The binder covered a surface with two parts: a group of helices bearing aromatic, aliphatic and charged side chains, and a neighboring β-sheet with an open edge. This surface belonged to a 4'-phosphopantetheinyl transferase superfamily protein from Mycoplasmatota.

Target sequence: MIGIDITKIKRFRNLKAKVIEKILHLEEFEEFQKLQKKDKPQFLATRWALKEAIFKCDNKFINFKKVRINKDPSGRYIFENFNLSTSNDCGLVVAVAEK

Starting design, a minibinder of 94 residues: DNFLQRNLEYALDNKEEDMKGGPNAAISISSDATVPAVLEGVRAAIRSAKKPKHKKALRELAREAKKAKSLAEIRRAIRRLRKKYPGLFKPINQ

Predicted complex (target, then binder):
């Protein structure tokens, strides 16, 4: 199974907290709050794209705020037994989820 | 407040309906992306995919995207790919 999302970072500028809380798990929201303002849109876009890709691979992950994606020391994204990756180019985030 | 925020809220609120409406596209693309940017996104996906079957299907999409003049052509190519490889792009759930 494979899921892919390609999204524009600019979609995630100036979101209200109520929308951000629907995208982010509580612990991801705590990380988000510590970021510099300039880095917040890319963080949101990346988490959205990863969760969209995960959902496209496995529909049980429909509730994004219950999906907690971790990052290991090398910067690799971790959620359950998925192979996850992202890249940024041209103001887009590409996220891939494989199972 | 803005159109982009309402667009995201709508997408979040309607995911159950996406499941009921049959197969969702396994690949979603921002509506204002350019064709060259989408091609680079597909190439990035090929590099990160681990399974040979996934790489093969994505290489086929990249060839179609290279020839495409519009996002509509790329979306049509995705639909053909889903028909050709139904086990890859159908979610586990019904």
């Amino acid at each position: 199974m494979i899921g892919i999302d390609i999204t524009k970072i600019k979609r995630f500028r100036n979101l209200k907290a109520k929308v951000i809380e629907k995208i982010l798990h509580l612990e991801e929201f705590e990380e988000f709050q510590k970021l510099q303002k300039k880095d917040k849109p890319q963080f949101l876009a990346t988490r959205w794209a990863l969760k969209e890709a995960i959902f496209k691979c496995d529909n049980k992950f429909i509730n994004f705020k219950k999906v907690r994606i971790n990052k290991d020391p090398s910067g690799r994204y971790i959620f359950e037994n998925f192979n996850l990756s992202t890249s940024n180019d041209c103001g887009l985030v590409v996220a891939v989820a494989e199972k | 407040d803005n159109f982009l925020q309402r667009n995201l809220e709508y997408a979040l609120d309607n995911k159950e309906e996406d499941m009921k409406g049959g197969p969702n596209a396994a690949i979603s693309i921002s509506s204002d992306a350019t064709v060259p940017a989408v091609l680079e996104g597909v190439r990035a996906a090929i590099r990160s995919a681990k399974k040979p079957k996934h790489k093969k299907a994505l290489r086929e999409l990249a060839r179609e995207a290279k020839k495409a003049k519009s996002l509509a052509e790329i979306r049509r190519a995705i639909r053909r790919l889903r028909k050709k490889y139904p086990g890859l792009f159908k979610p586990i759930n019904q």

All structures and effects on binding described here were computed, and none was measured.

In the starting model, the binder's first helix lay across target residues including R11, L15, W48 and F55. Its short strand paired with the target's sheet edge at I4 and I6, while its second and third helices met target I2, I4 and E98.

## Mutant 1: K50->H

The loop replacement K50->H left predicted binding essentially unchanged. Like lysine, histidine rested against target N83 and kept a backbone hydrogen bond to target E98. It added another hydrogen bond to E98, while the salt bridge from binder D13 to target K22 was lost. The starting design was retained.

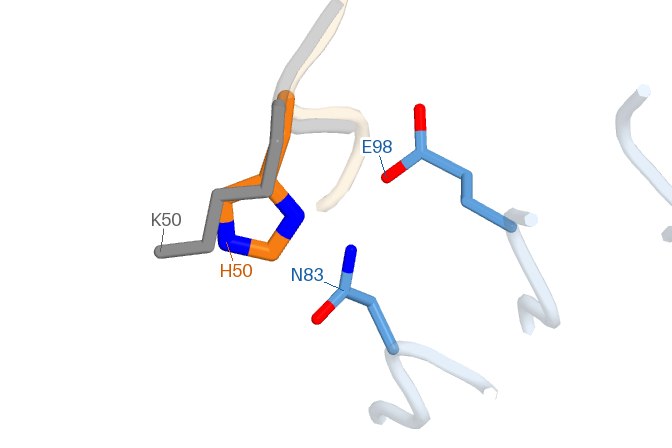
K50->H beside target N83 and E98, with the old side chain in gray, the new one in orange and target residues in blue. Dashes in these pictures mark polar contacts in a single prediction; the discussion ignores those that don't recur across predictions.

## Mutant 2: S48->L

S48->L, in the second helix, gave a better predicted binder. Serine had only grazed target S85, V96 and E98, whereas leucine lay against S85, T86, S87, V94 and V96. The larger nonpolar side chain probably filled space over the sheet and shielded the two valines from water. Although binder K50 lost contact with target N83, L48 was carried forward.

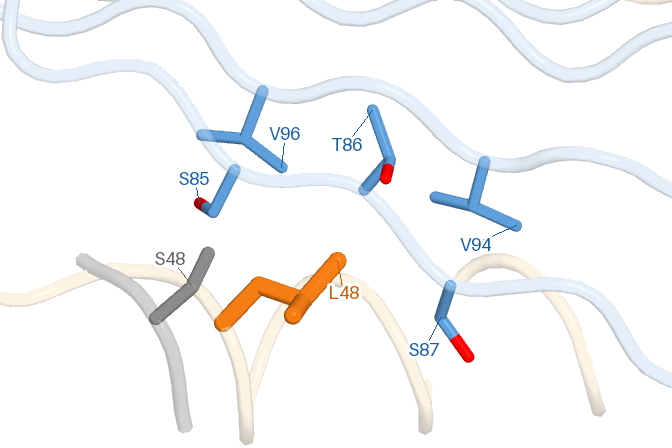
S48->L with target S85, T86, S87, V94 and V96.

## Mutant 3: A25->E, A26->D, G41->W and L48->Y

Together, A25->E, A26->D, G41->W and L48->Y were strongly disfavored by the calculation. The mutant could not be placed reliably on the target, so its contacts were unknown. Previously, loop residue A25 had brushed target K56, and A26 had bonded to the backbone of target I4. In the second helix, G41 had sat near target I6 and V94, and L48 had covered the sheet. Two large rings may have crowded this face, but no single replacement could be blamed, and all four were dropped.

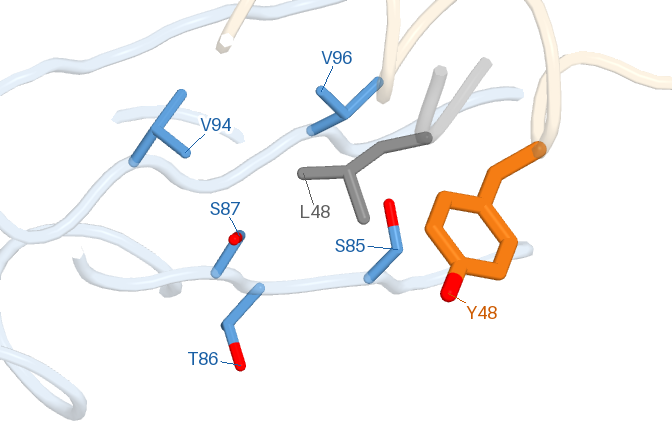
The L48->Y site with target S85, T86, S87, V94 and V96.

## Mutant 4: L58->Y

Predicted binding was greatly reduced by L58->Y, in the third helix. Leucine had contacted target I4, and tyrosine reached both I2 and I4. The extra contact did not explain the loss, although a rigid ring with a polar hydroxyl may have fitted poorly between the helix and these isoleucines. L58 was kept.

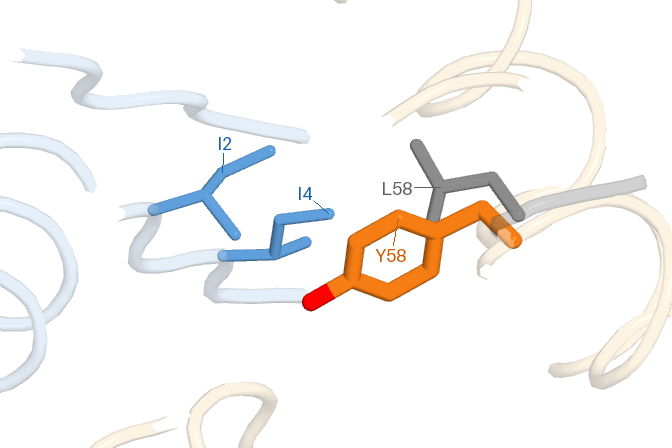
L58->Y next to target I2 and I4.

## Mutant 5: A37->E

A37->E, in the second helix, was predicted to be helpful. Alanine had scarcely reached target L92, while glutamate lay along target K8 and formed a salt bridge with it, the likely source of the gain. Elsewhere, the backbone of binder N24 bonded to target K56 and binder D32 met target K10, although binder D18 approached the like charge of target E52. E37 joined L48 in the best design so far.

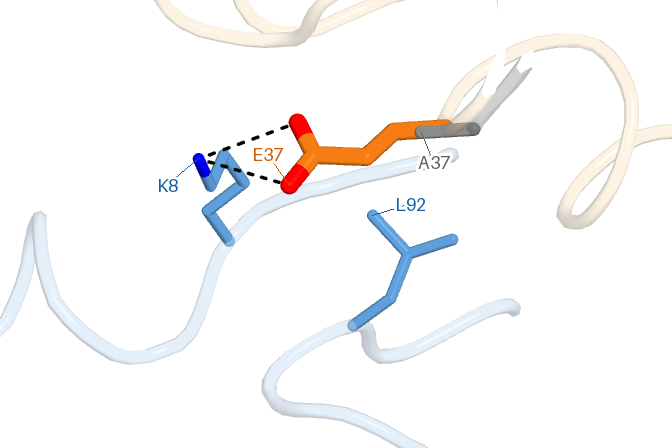
A37->E with target K8 and L92.

## Mutant 6: A26->G

The calculation was indifferent to A26->G, in the loop before the binder's strand. Both residues made the same hydrogen bond to the backbone of target I4. Because that bond used only main-chain atoms, alanine's methyl group was apparently dispensable. The mutant was not adopted.

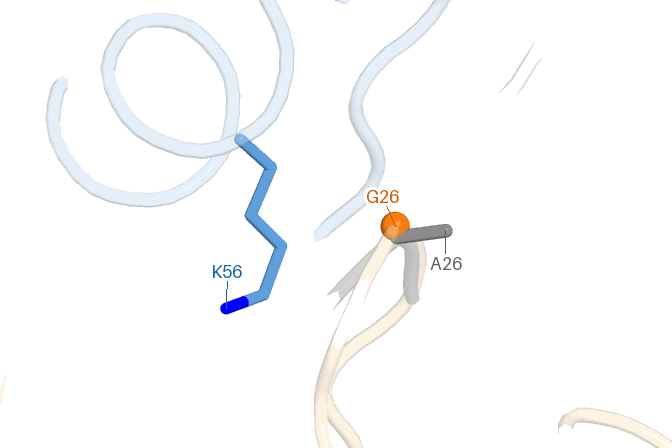
A26->G near target K56.

## Mutant 7: K90->A

K90->A, in the binder's final loop, was predicted to be harmless but brought no gain. Lysine had made only glancing contact with target M1 and N59, and alanine was similarly peripheral to M1, K56, C57 and N59. There seemed to be little interaction to lose, and the best design so far stood.

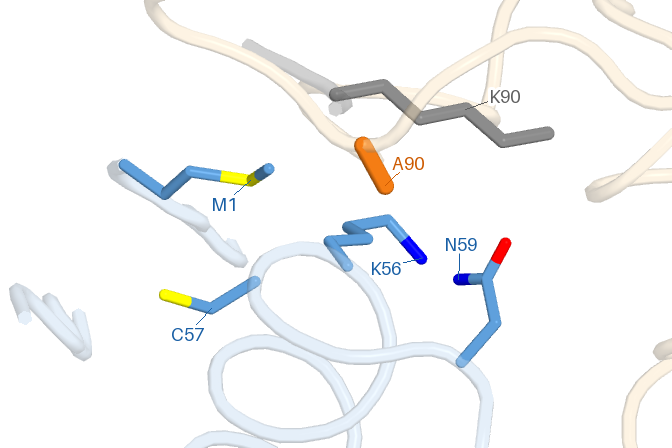
K90->A with target M1, K56, C57 and N59.

## Mutant 8: L8->F

With L8->F in the first helix, predicted binding stayed about the same. Phenylalanine kept leucine's contacts with target R11, F12, L15 and W48 and added V19. Nearby, binder Q5 and E9 gained polar interactions, but binder L4 and N7 lost their hold on target R11. This largely hydrophobic patch seemed to accept a ring by trading contacts, and the replacement was not kept.

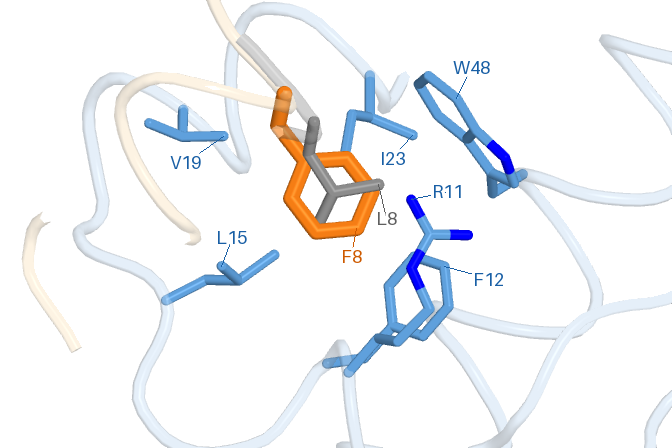
L8->F among target R11, F12, L15, V19, I23 and W48.

## Mutant 9: L8->I, A26->G, A57->M and K90->A

Combining L8->I, A26->G, A57->M and K90->A improved predicted binding. I8 touched the same target residues as leucine, G26 kept the backbone bond to target I4, and A90 remained peripheral. In the third helix, M57 just reached target I2, where alanine had made no lasting contact. The binder's strand also gained packing, with S28 against target K56 and I29 against target I6.

A26->G and K90->A had each been neutral alone, which suggested a role for I8, M57 or the combination without distinguishing among them. All four were carried forward.

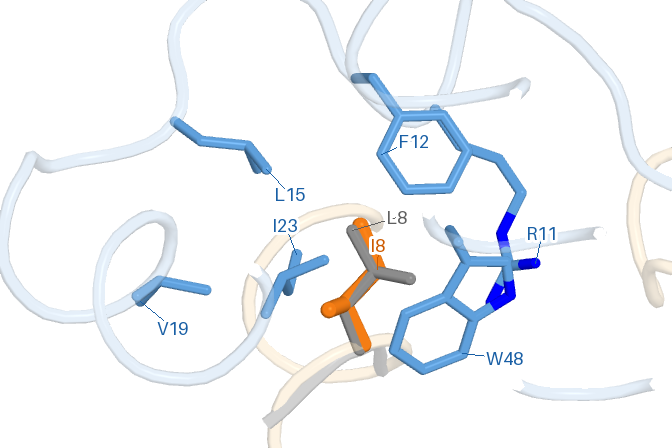
L8->I among target R11, F12, L15, V19, I23 and W48.

## Mutant 10: L4->R

L4->R, early in the first helix, made neither a better nor a poorer predicted binder. Arginine preserved the contact with target R11 and added a hydrogen bond to the backbone of target K10. It also brought its positive charge near target R13, which may have offset that bond. L4 remained.

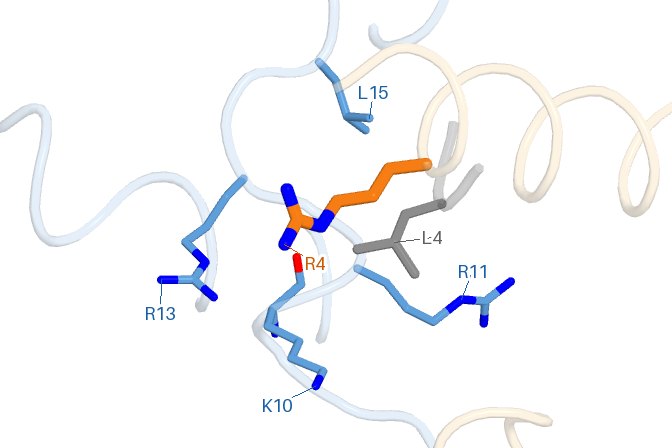
L4->R with target K10, R11, R13 and L15.

## Mutant 11: Q5->N, D18->L, S28->F and K51->S

The mutant carrying Q5->N, D18->L, S28->F and K51->S was a poorer predicted binder. In the first helix, N5 no longer reached target V19, and L18 gave up aspartate's contact with target F55 and salt bridge to K56. On the strand, F28 kept the backbone pairing but lost serine's hydrogen bond to target D5. In the loop, S51 lost lysine's bond to the backbone of target K99. The missing polar interactions plausibly mattered, though their separate effects were unresolved. The set was discarded.

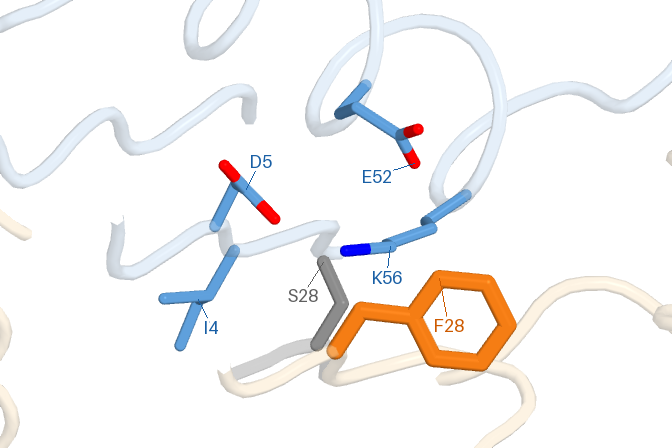
S28->F with target I4, D5, E52 and K56.

## Mutant 12: Q5->N

On its own, Q5->N had little effect on predicted binding. The shorter amide still touched target L15, K16 and V19 and bonded to the backbone of K16. The loss in mutant 11 therefore probably arose from the other replacements or from their combination with this one. Q5 was retained.

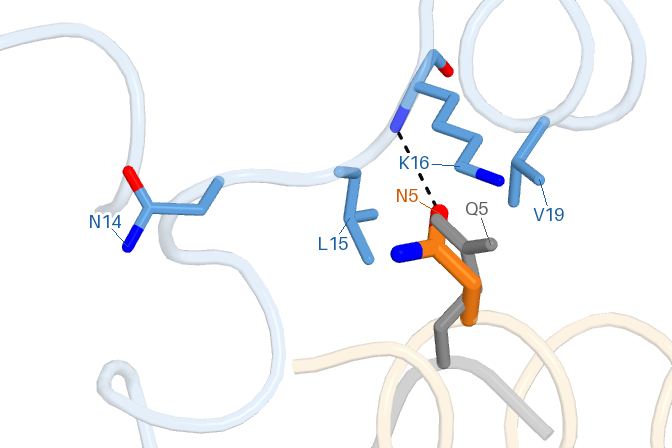
Q5->N beside target N14, L15, K16 and V19.

## Mutant 13: D18->H, M19->Y, I27->K and A90->L

As a group, D18->H, M19->Y, I27->K and A90->L were predicted to be harmful. H18 lost aspartate's contacts with target F55 and K56, Y19 kept F55 but lost N59, and L90 made no consistent contact. On the strand, isoleucine had packed against target I4, whereas K27 merely skimmed target K56. The backbone bonds from binder G26 and S28 to target I4 also vanished. Loosened strand pairing was a likely cause, though it could not be assigned to one replacement. None was kept.

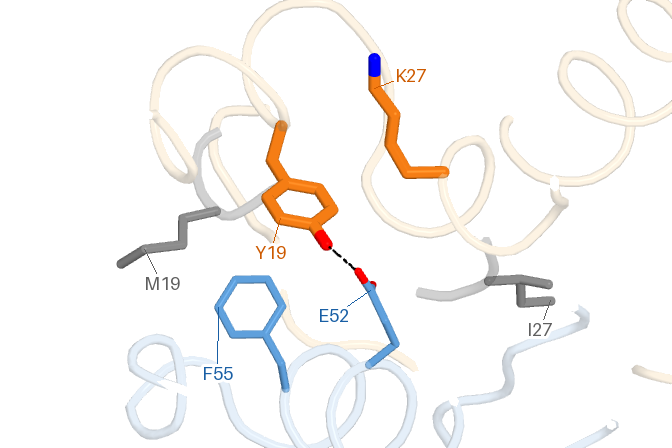
M19->Y and I27->K near target E52 and F55, with the old binder laid onto the new pose.

## Mutant 14: S30->H

S30->H, just after the strand, was neither favored nor disfavored by the calculation. Histidine kept serine's backbone bond to target I6 and its contact with T7, and it also reached K8 and hydrogen-bonded to R11. However, binder D32 and L4 lost their packing against those same two target residues, so the new contacts may simply have displaced old ones. S30 stayed.

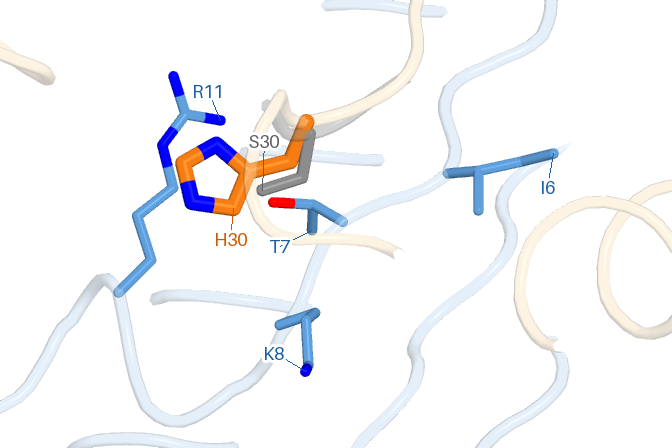
S30->H with target I6, T7, K8 and R11.

## Mutant 15: E16->D

Predicted binding was roughly unchanged after E16->D, in the first helix. Glutamate had leaned on target I62, while the shorter aspartate had no stable partner on the target. That contact apparently contributed little, and the best design so far was left as it was.

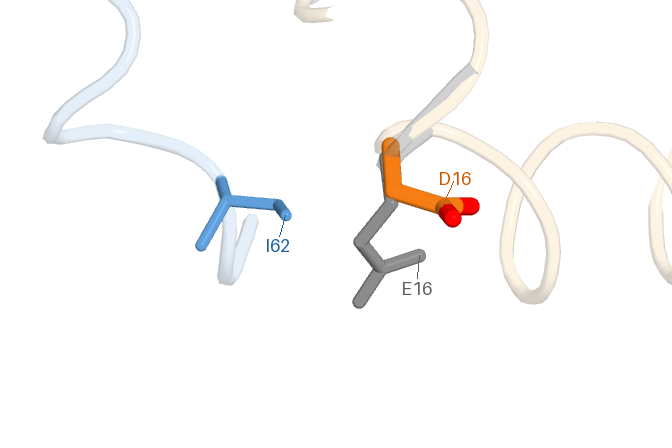
E16->D near target I62.

## Mutant 16: L58->Y

L58->Y, now made in the design from mutant 9, reduced predicted binding. Tyrosine again added target I2 to leucine's contact with I4. Binder D32 and L88 gained interactions, but binder E16, N24 and I29 lost theirs with target I62, K56 and I6, respectively. The penalty was milder than in mutant 4, yet its recurrence suggested that tyrosine suited this site poorly. L58 was kept.

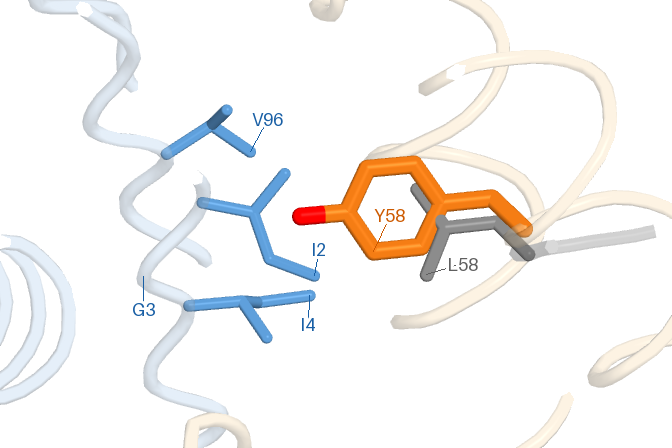
L58->Y with target I2, G3, I4 and V96.

## The final design

Mutant 9 was the best overall and a far better predicted binder than the starting design, with a confidently modelled interface. It carried L8->I, A26->G, A37->E, S48->L, A57->M and K90->A.

Final sequence: DNFLQRNIEYALDNKEEDMKGGPNAGISISSDATVPEVLEGVRAAIRLAKKPKHKKMLRELAREAKKAKSLAEIRRAIRRLRKKYPGLFAPINQ

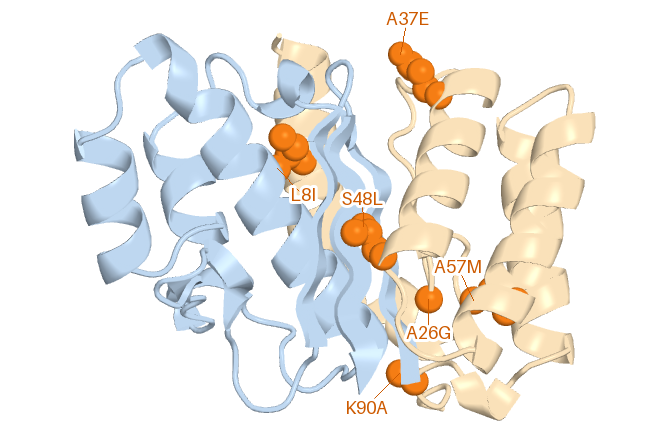
The final complex, with the target in pale blue, the binder in pale orange and side chains that differ from the start as orange spheres.

The predictions favored a binder that held both parts of the target's surface. On the helical part, nonpolar binder residues at 8, 11 and 12 covered target W48 and its neighbors, while binder K15 and D18 paired with target E52 and K56. At the sheet edge, binder positions 26, 28 and 30 supplied backbone hydrogen bonds, with isoleucines at 27 and 29 packed between them. The clearest side-chain preferences were leucine at 48 over target V94 and V96, glutamate at 37 beside target K8, and leucine rather than tyrosine at 58 against target I4.

Binder positions 4, 5, 8, 16, 26, 30, 50 and 90 tolerated the single replacements tried, and extra contacts there brought no predicted gain. On the less certain evidence of combined replacements, the calculation also disfavored bulky rings at 41 and 48, lysine at 27, and removal of the polar interactions made by binder D18 and S28.